How changes in a 73-residue minibinder play out against ExoI

Let's begin with one arginine. It sits on a strand of the target, the only basic side chain in a site otherwise crowded with aspartates and glutamates. The target is the succinoglycan biosynthesis protein ExoI from Pseudomonadota, and the binder is a small designed protein of 73 residues.

Target sequence: MGARMRYASAALVAVLAACTPEPAKQAEPMMADSGVVSEIVGVATVSDGSTIRIGQRRIRFDGVATPGQGSMCGDVNVYRGAADALRQITRSNQVSCRISDAPDSSGRDIAQCSVEGADLGEYMVTNGWAREVPRDSGGAYAEEEAAARVAGLGVWNASCPANLWRGRDYSE

Starting binder sequence: SEEEAKKLLEKAVKAYNELGEKYGLPIKDSLKEMRARAKEIEKKYPDLFISVDAKGNKIKFKIRPVRRRGKKQ

Folding the sequences together gives this model.
């Protein structure tokens, strides 16, 4: 029985909940329209390691890059591996995305997305399925990428070819 | 502002990390509470994105602005 968790009274700090109880989240495409940015919440379909769809909105994660279609590290298809890792964290969960004020040139929304407060871009970098794009992320994932590189995870595995990123510059 | 949001969450996260150290509170419960708090702060500051994660036995958070695209700085 988790009685100690109920008795821990660590929720003393949570007395602020004197406001109305928050209703259960609804699976709506938009929660708020503040004029600067928008938020979308829903069940995601994963297209690749950095692209999802919620309803009719295609969303690309801001500040990270994942392997392109057909990318291999030895016998491992890292394009598929990245997509599978993202499916693992998003299945059976609502995904919340904060959408930038403009889409990319192909019409995808650019967003920072989370599952229960866990940043999906960070998750992908941490597990070695994405690399940071510092000019877009501002360096937010540098520690996570460094650790993934040291651990040889995913796209940092020794089996990965030198041209995995096909000459794209992610340095700044 | 980002500074205001940081101050609010920083104080709460520090308090929960100290309780975890002193009393062995489950990091999972503290993480759930801090993530809920971060979500409430995001409602107040809609131009921010806040994430909370556990790194070892401590809760850490990051705050990023939602990027304005199409503008050169």
């Amino acid at each position: 029985m988790g009685a100690r968790m109920r008795y821990a009274s660590a929720a003393l700090v949570a007395v602020l909940a004197a406001c109305t109880p928050e209703p259960a989240k609804q699976a709506e495409p938009m929660m708020a329209d503040s004029g600067v940015v928008s938020e979308i919440v829903g069940v995601a379909t994963v297209s690749d390691g950095s692209t999802i769809r919620i309803g009719q909105r295609r969303i690309r994660f801001d500040g990270v890059a994942t392997p392109g279609q057909g990318s291999m590290c030895g016998d491992v298809n890292v394009y598929r591996g990245a997509a599978d890792a993202l499916r693992q964290i998003t299945r059976s969960n609502q995904v919340s995305c904060r959408i930038s004020d403009a889409p990319d040139s192909s019409g995808r929304d650019i967003a920072q997305c989370s599952v229960e407060g866990a940043d999906l871009g960070e998750y992908m970098v941490t597990n070695g399925w994405a690399r940071e794009v510092p000019r877009d992320s501002g360096g937010a994932y540098a520690e996570e990428e460094a650790a993934a590189r040291v651990a040889g995870l995913g796209v940092w595995n020794a089996s990965c070819p030198a041209n995995l990123w096909r000459g794209r510059d992610y340095s700044e | 502002s980002e500074e205001e949001a940081k101050k609010l969450l920083e104080k709460a996260v520090k308090a929960y990390n100290e309780l975890g150290e002193k009393y062995g509170l489950p990091i999972k419960d503290s993480l759930k509470e801090m993530r809920a708090r971060a979500k409430e702060i995001e409602k107040k500051y809609p131009d921010l994105f806040i994430s909370v994660d556990a790194k070892g036995n401590k809760i850490k958070f990051k705050i990023r602005p939602v990027r304005r695209r199409g503008k050169k700085q």

The arginine is the target's Arg98. Around it lie the target's Glu39, Asp62, Glu122, Asp136 and Glu144, among other acids. The starting binder meets them with basic side chains: Lys39 from its second helix, Lys55 and Lys62 from its two strands, and Arg67 from the loop that follows. Its Phe49 lies against the target's Arg98, Gln112, Cys113, Ser114 and Asp119.

Every structure and every outcome here comes from computation; nobody has checked any of it at the bench. Each mutant is compared with the working design, the best found so far.

1. The first mutant carries p.Glu33Leu, and it is predicted to bind far more weakly than the starting design. Glu33 sits on the binder's second helix and has no lasting contact with the target. With leucine there, the model can no longer place the binder reliably. The contacts don't say why, though swapping a charged side chain for a greasy one is a large change. The working design stays as it was.

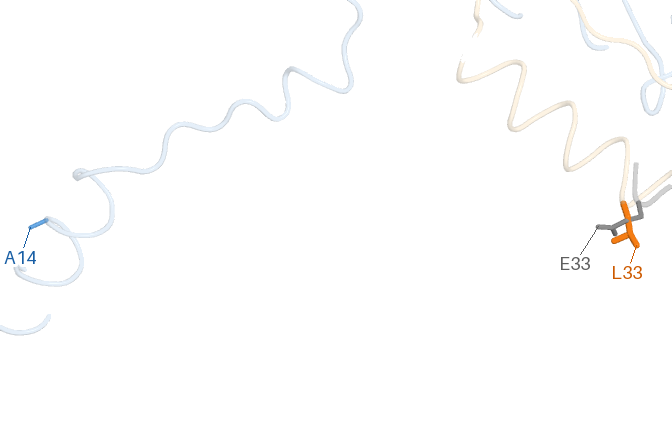
Close-up of p.Glu33Leu, with the old side chain in gray, the new one in orange and the target's Ala14 in blue. Here and below, any dashes link polar atoms that lie close in one sampled model; the text follows the consensus of the predictions, so the two can differ.

2. Next comes p.Arg69Ser, in the loop near the binder's C-terminus. This mutant is predicted to bind more tightly, so serine is carried forward. Arg69 uses only its backbone, in a hydrogen bond to the target's Asp101. Ser69 keeps that bond and adds a second hydrogen bond to Asp101. A short polar side chain probably suits this spot better than a long one whose charge was making no modelled contact.

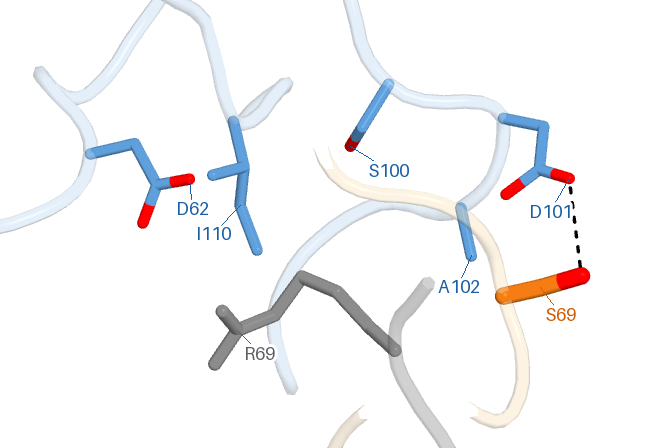
Close-up of p.Arg69Ser with the target's Asp62, Ser100, Asp101, Ala102 and Ile110.

3. Two mutations arrive together: p.Asp53Asn on the first strand and p.Lys71Gln in the C-terminal loop. The pair is predicted to bind more tightly, and both join the working design. Asp53 has no steady contact, while Asn53 just grazes the target's Glu122. Residue 71 touches nothing lasting before or after. Removing a negative charge near a glutamate may help, but the two mutations are never separated.

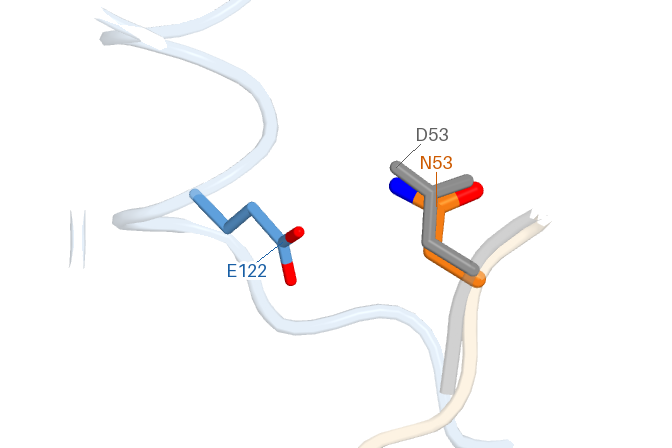
Close-up of p.Asp53Asn near the target's Glu122, with the old binder laid onto the new pose.

4. The next mutant combines p.Lys43Arg, on the second helix, with p.Asp47Ala, in the loop after it. Compared with the working design, it is predicted to bind far more weakly. Lys43 only brushes the target's Arg98, and Asp47 has no steady partner, yet the modelled binding pose becomes unreliable. These contacts don't explain so large a loss, nor which mutation causes it. Neither is kept.

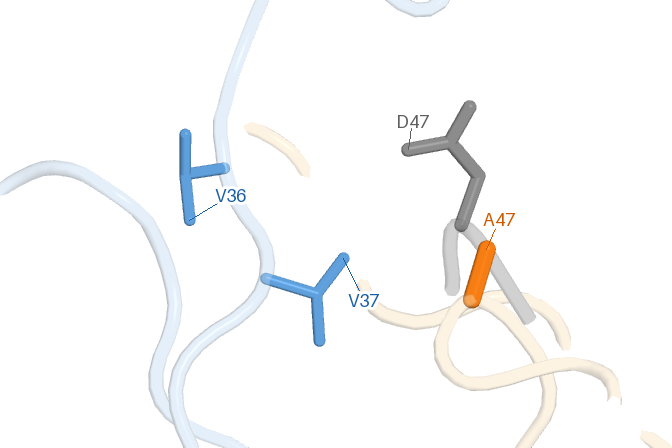
Close-up of p.Asp47Ala with the target's Val36 and Val37.

5. Back to the same helix position, now alone: p.Lys43Glu. This mutant is predicted to bind more weakly, though the drop is not among the largest. One might expect an acid beside the target's Arg98 to help. In the model, however, Glu43 makes only the same slight contact with Arg98 that Lys43 made. The contacts leave the loss unexplained, and lysine stays.

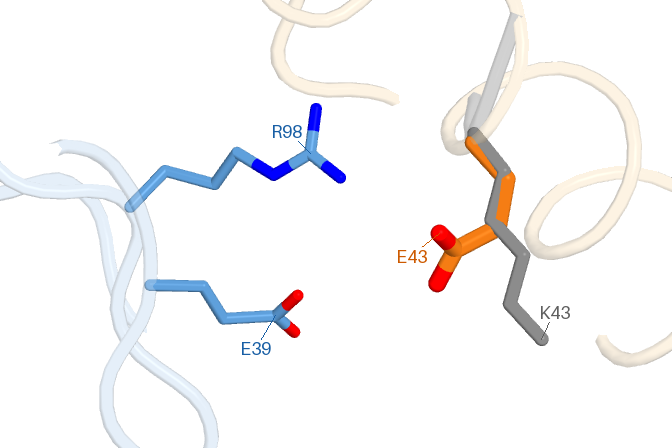
Close-up of p.Lys43Glu with the target's Glu39 and Arg98, the old binder laid onto the new pose.

6. On the first strand, the mutation is p.Lys55Glu, and the mutant is predicted to bind far more weakly. Lys55 lightly meets the target's Glu144; Glu55 has no steady contact at all. Elsewhere, the binder's Arg64 no longer rests against the target's Ser137. The likely reason is charge: an acid replaces a base beside acidic residues. The working design keeps Lys55.

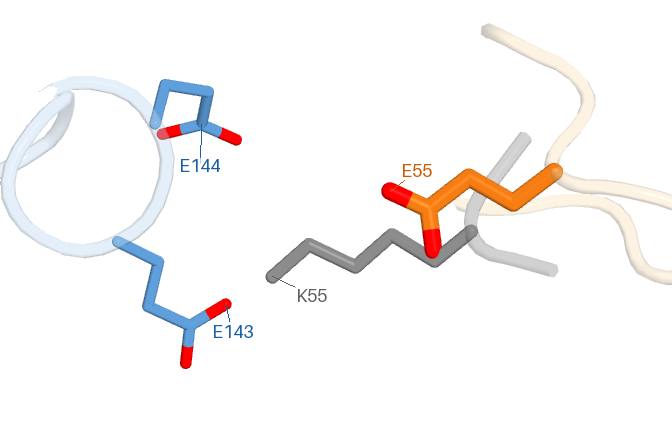
Close-up of p.Lys55Glu with the target's Glu143 and Glu144.

7. Now a helix residue away from the main contacts, p.Lys28Glu. With this mutation, the binder is predicted to bind more tightly, and Glu28 enters the working design. Neither lysine nor glutamate has a lasting contact with the target, and no other contact is seen to change. The interface gives no reason for the gain, so it is best left unexplained.

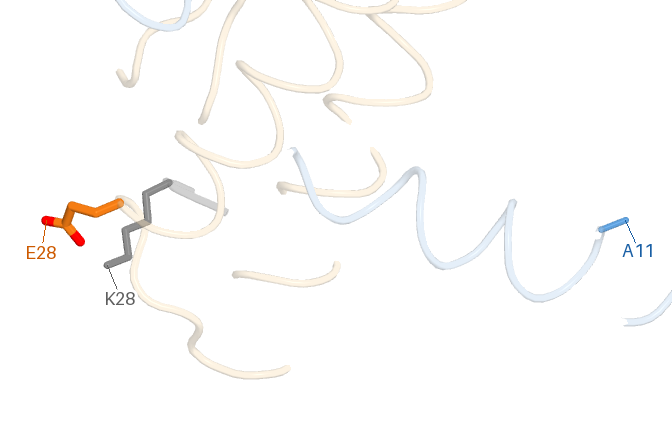
Close-up of p.Lys28Glu with the target's Ala11.

8. This mutant pairs p.Leu48Ala, on the first strand, with p.Arg67His, in the loop after the second strand. It is predicted to bind far more weakly. Arg67 forms salt bridges with the target's Asp62 and Asp136; His67 keeps only Asp62, through a hydrogen bond, along with the backbone bond to Ser100. Ala48 loses Leu48's backbone hydrogen bond to Arg98. The binder shifts, and its Glu42 now pairs with Arg98, without rescuing the prediction. The blame can't be divided, and both mutations are dropped.

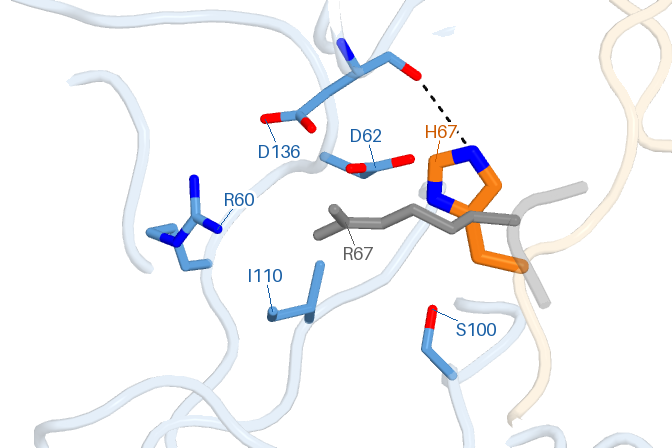
Close-up of p.Arg67His with the target's Arg60, Asp62, Ser100, Ile110 and Asp136.

9. Another pair follows, p.Leu48Gln and p.Arg64Asn, one on each binder strand. The double mutant is predicted to bind far more weakly, and its pose can't be trusted. Arg64 normally lies across the target's Gln112, Ser137, Ala140 and Tyr141, with hydrogen bonds to Tyr141 and the backbone of Asp136. Asparagine is shorter and uncharged, so it probably can't cover that ground, but the change at 48 may also contribute. The working design is unchanged.

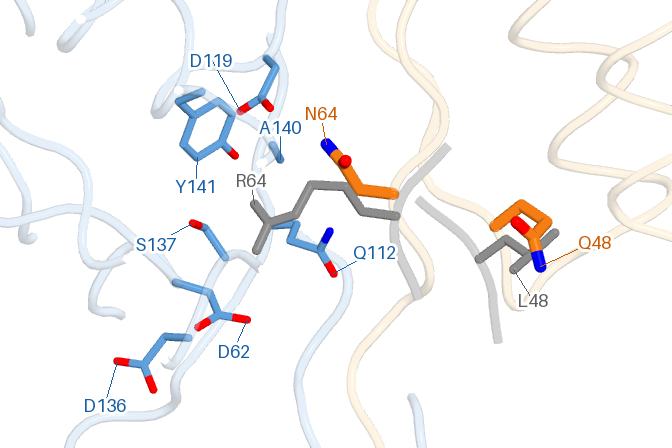
Close-up of p.Arg64Asn and p.Leu48Gln with the target's Asp62, Gln112, Asp119, Asp136, Ser137, Ala140 and Tyr141.

10. Position 67 returns, this time by itself, as p.Arg67Ile. The prediction is again for far weaker binding. Isoleucine gives up both salt bridges, to the target's Asp62 and Asp136, and settles against Asp62, Ser100, Ile110, Ala111 and Gln112 as the binder shifts. It gains greasy neighbors, but a side chain without charge can't answer two aspartates, which is the probable cost. Arg67 stays.

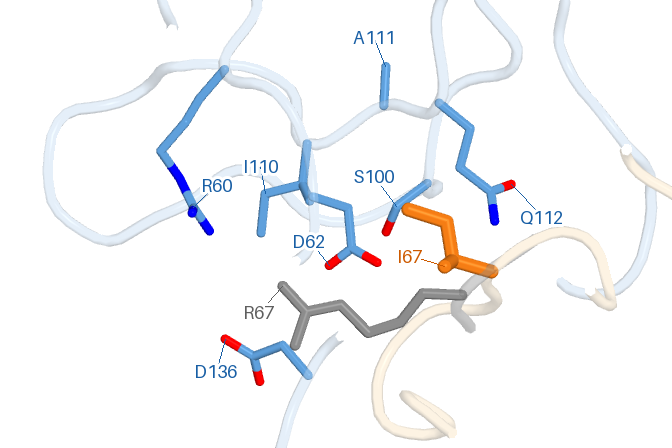
Close-up of p.Arg67Ile with the target's Arg60, Asp62, Ser100, Ile110, Ala111, Gln112 and Asp136.

11. Here is p.Lys43Pro, again on the second helix. The mutant is predicted to bind about as tightly as the working design, which therefore stands. Proline often disturbs helices, yet Pro43 makes the same faint contact with the target's Arg98 as Lys43 did. One salt bridge, from the binder's Lys55 to Glu144, drops out of the model. Apparently neither change matters much to the overall prediction.

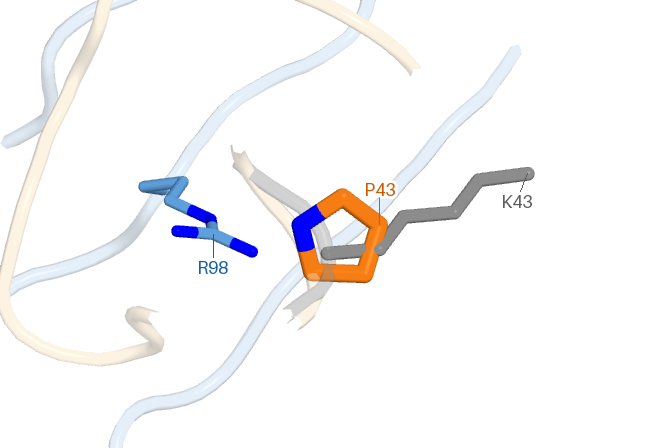
Close-up of p.Lys43Pro with the target's Arg98.

12. The next double mutant carries p.Lys39Asp on the second helix and p.Arg64Glu on the second strand. It is predicted to bind far more weakly, with no dependable pose. Lys39 forms a salt bridge with the target's Glu39 and a hydrogen bond to Ser96, while Arg64 reaches toward Asp136 and Tyr141. Both bases become acids on an acidic surface, so repulsion is a fair inference. Neither mutation can be judged alone, and neither is kept.

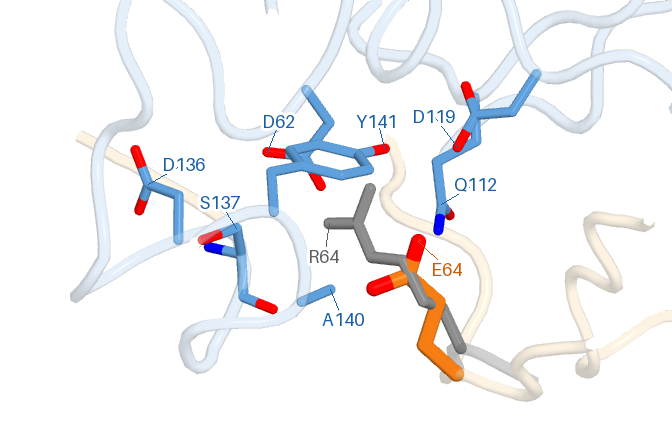
Close-up of p.Arg64Glu, laid onto the earlier design's pose, with the target's Asp62, Gln112, Asp119, Asp136, Ser137, Ala140 and Tyr141.

13. A single mutation now, p.Lys62Asp, on the second strand. It too is predicted to bind far more weakly, and the model loses its hold on the binding pose. Lys62 makes salt bridges with the target's Glu122 and Glu144 and a hydrogen bond to the backbone of Ala140. Aspartate puts a negative charge where two glutamates already sit, probably turning attraction into repulsion. The lysine remains.

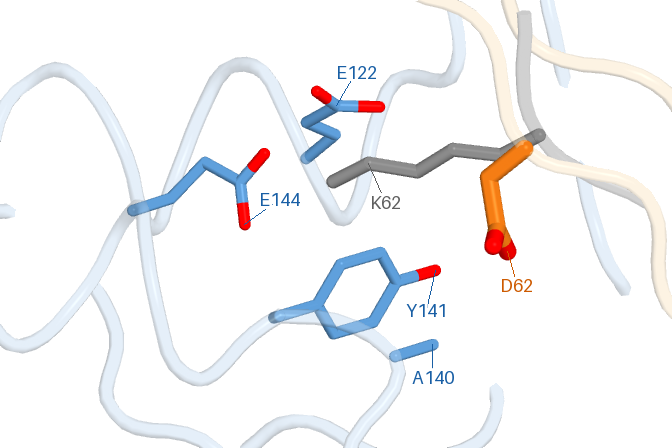
Close-up of p.Lys62Asp with the target's Glu122, Ala140, Tyr141 and Glu144.

14. Positions 39 and 64 change together once more, as p.Lys39Tyr and p.Arg64Trp. This mutant is predicted to bind far more weakly, again without a trustworthy pose. Large aromatic rings replace two positive charges. They may offer surface, but they can't form the salt bridge that Lys39 makes with the target's Glu39. How much each mutation costs is unknown, and the working design keeps both bases.

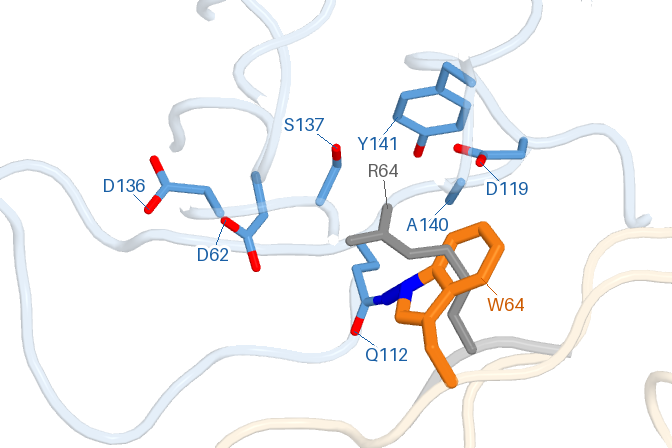
Close-up of p.Arg64Trp with the target's Asp62, Gln112, Asp119, Asp136, Ser137, Ala140 and Tyr141.

15. Two tyrosines come next: p.Pro46Tyr in the loop and p.Phe49Tyr on the first strand. Together they are predicted to bind far more weakly, and the pose is lost. Pro46 grazes the target's Val37 and Arg98; Phe49 lies against Gln112, Cys113, Ser114 and Asp119. Tyrosine is bulkier than proline and adds a polar hydroxyl to phenylalanine, so either could fit poorly. The pair is set aside.

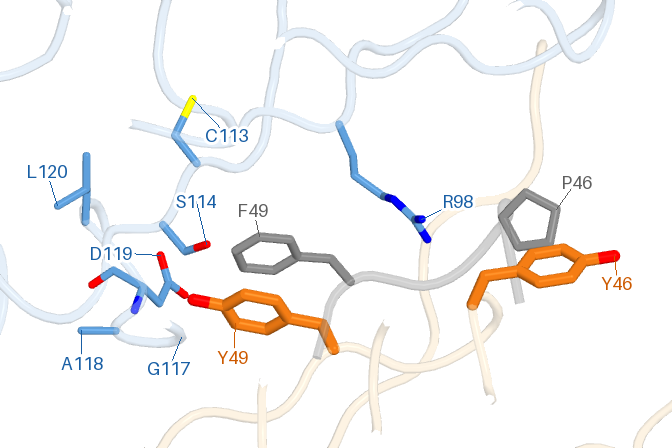
Close-up of p.Phe49Tyr and p.Pro46Tyr, laid onto the earlier design's pose, with the target's Arg98, Cys113, Ser114, Gly117, Ala118, Asp119 and Leu120.

16. In the loop after the second strand, the mutation is p.Val66Gln. The mutant is predicted to bind far more weakly, and no reliable pose emerges. Val66 rests against the target's Arg98. Glutamine is longer and polar, and it probably gives up the compact, greasy contact that valine provides. Valine stays in the working design.

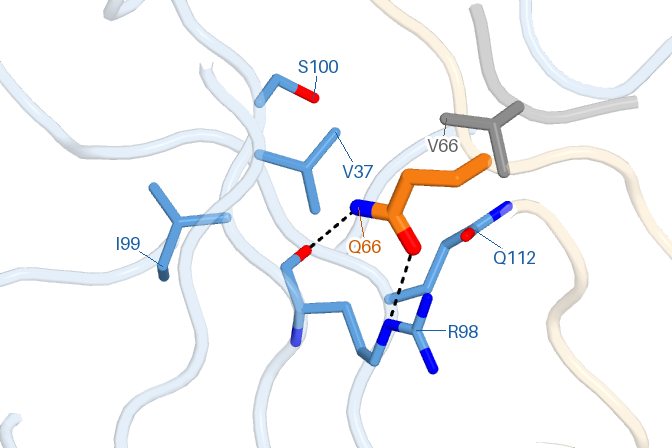
Close-up of p.Val66Gln with the target's Val37, Arg98, Ile99, Ser100 and Gln112.

17. One more look at position 67, with p.Arg67Tyr. Far weaker binding is predicted here as well. Tyr67 keeps the backbone hydrogen bond to the target's Ser100 and leans on Ser100 and Ile110, but both salt bridges of Arg67 are gone. The binder shifts, and its Arg64 now pairs with Asp62. That new bridge doesn't seem to make up for the lost charge at 67, so arginine is retained.

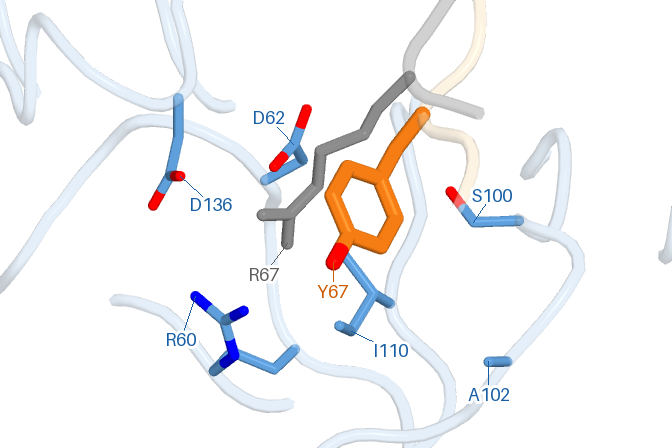
Close-up of p.Arg67Tyr with the target's Arg60, Asp62, Ser100, Ala102, Ile110 and Asp136.

18. The last mutant is p.Ser51Asn, on the first strand. It is predicted to bind far more weakly, even though Asn51 gains hydrogen bonds to the target's Glu122 and the backbone of Asp119. Meanwhile the binder shifts, and its Val52 loses a backbone-to-backbone hydrogen bond with Gly117. The larger side chain may be what disturbs this close approach. Serine stays.

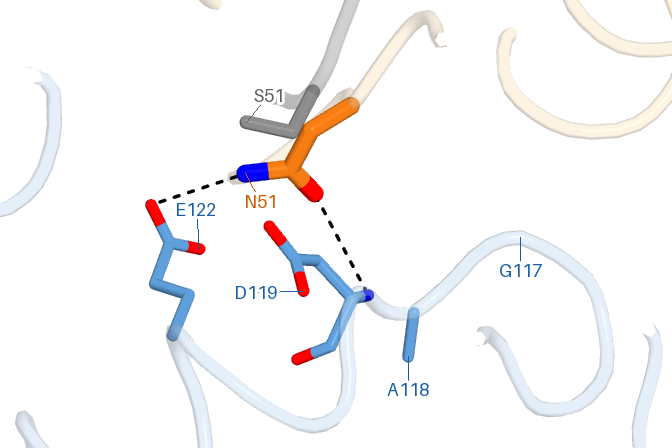
Close-up of p.Ser51Asn with the target's Gly117, Ala118, Asp119 and Glu122.

The best design overall is therefore the working design left by the seventh mutant, with p.Lys28Glu, p.Asp53Asn, p.Arg69Ser and p.Lys71Gln. It is predicted to bind far more tightly than the starting design.

Final binder sequence: SEEEAKKLLEKAVKAYNELGEKYGLPIEDSLKEMRARAKEIEKKYPDLFISVNAKGNKIKFKIRPVRRSGQKQ

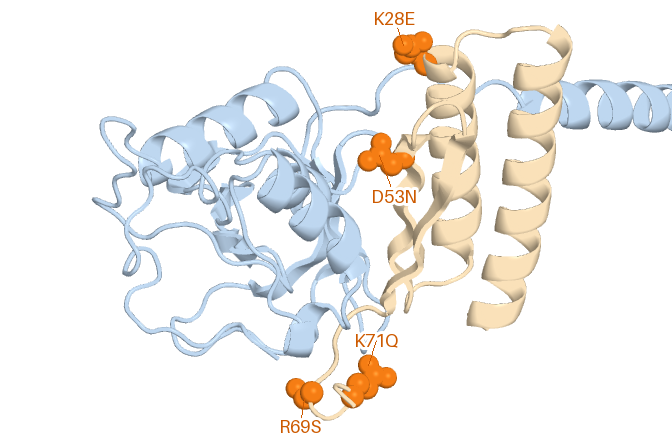
The whole final complex, target in pale blue and binder in pale orange, with the side chains that differ from the start as orange spheres.

So what does this target want? The predictions favor a binder that brings positive charge to an acidic surface. Arg67 has the clearest case: isoleucine and tyrosine each fail alone, and histidine fails alongside another mutation. Lys62 and Lys55 should also stay basic, since an acid at either is predicted to be costly. Lys39 and Arg64 look important too, but they were only ever changed together or with Leu48, so their separate shares remain open.

Near the target's Arg98, the predictions favor a small greasy residue at 66. At 51, small serine is favored over asparagine. Phe49 and Pro46 are best left alone, though only their joint change was tested. At 69, a short polar serine is favored over arginine, so not every position wants a base. Position 43 tolerates proline but not glutamate, and its arginine result is clouded by a partner.

Avoid placing acids against the target's glutamates, and don't trade Arg67's charge for greasy or aromatic surface. Don't judge a mutant by new hydrogen bonds alone, as Asn51 shows. Finally, positions 28 and 33 have large or useful predicted effects without touching the target, so silence at the interface doesn't make a residue free to change.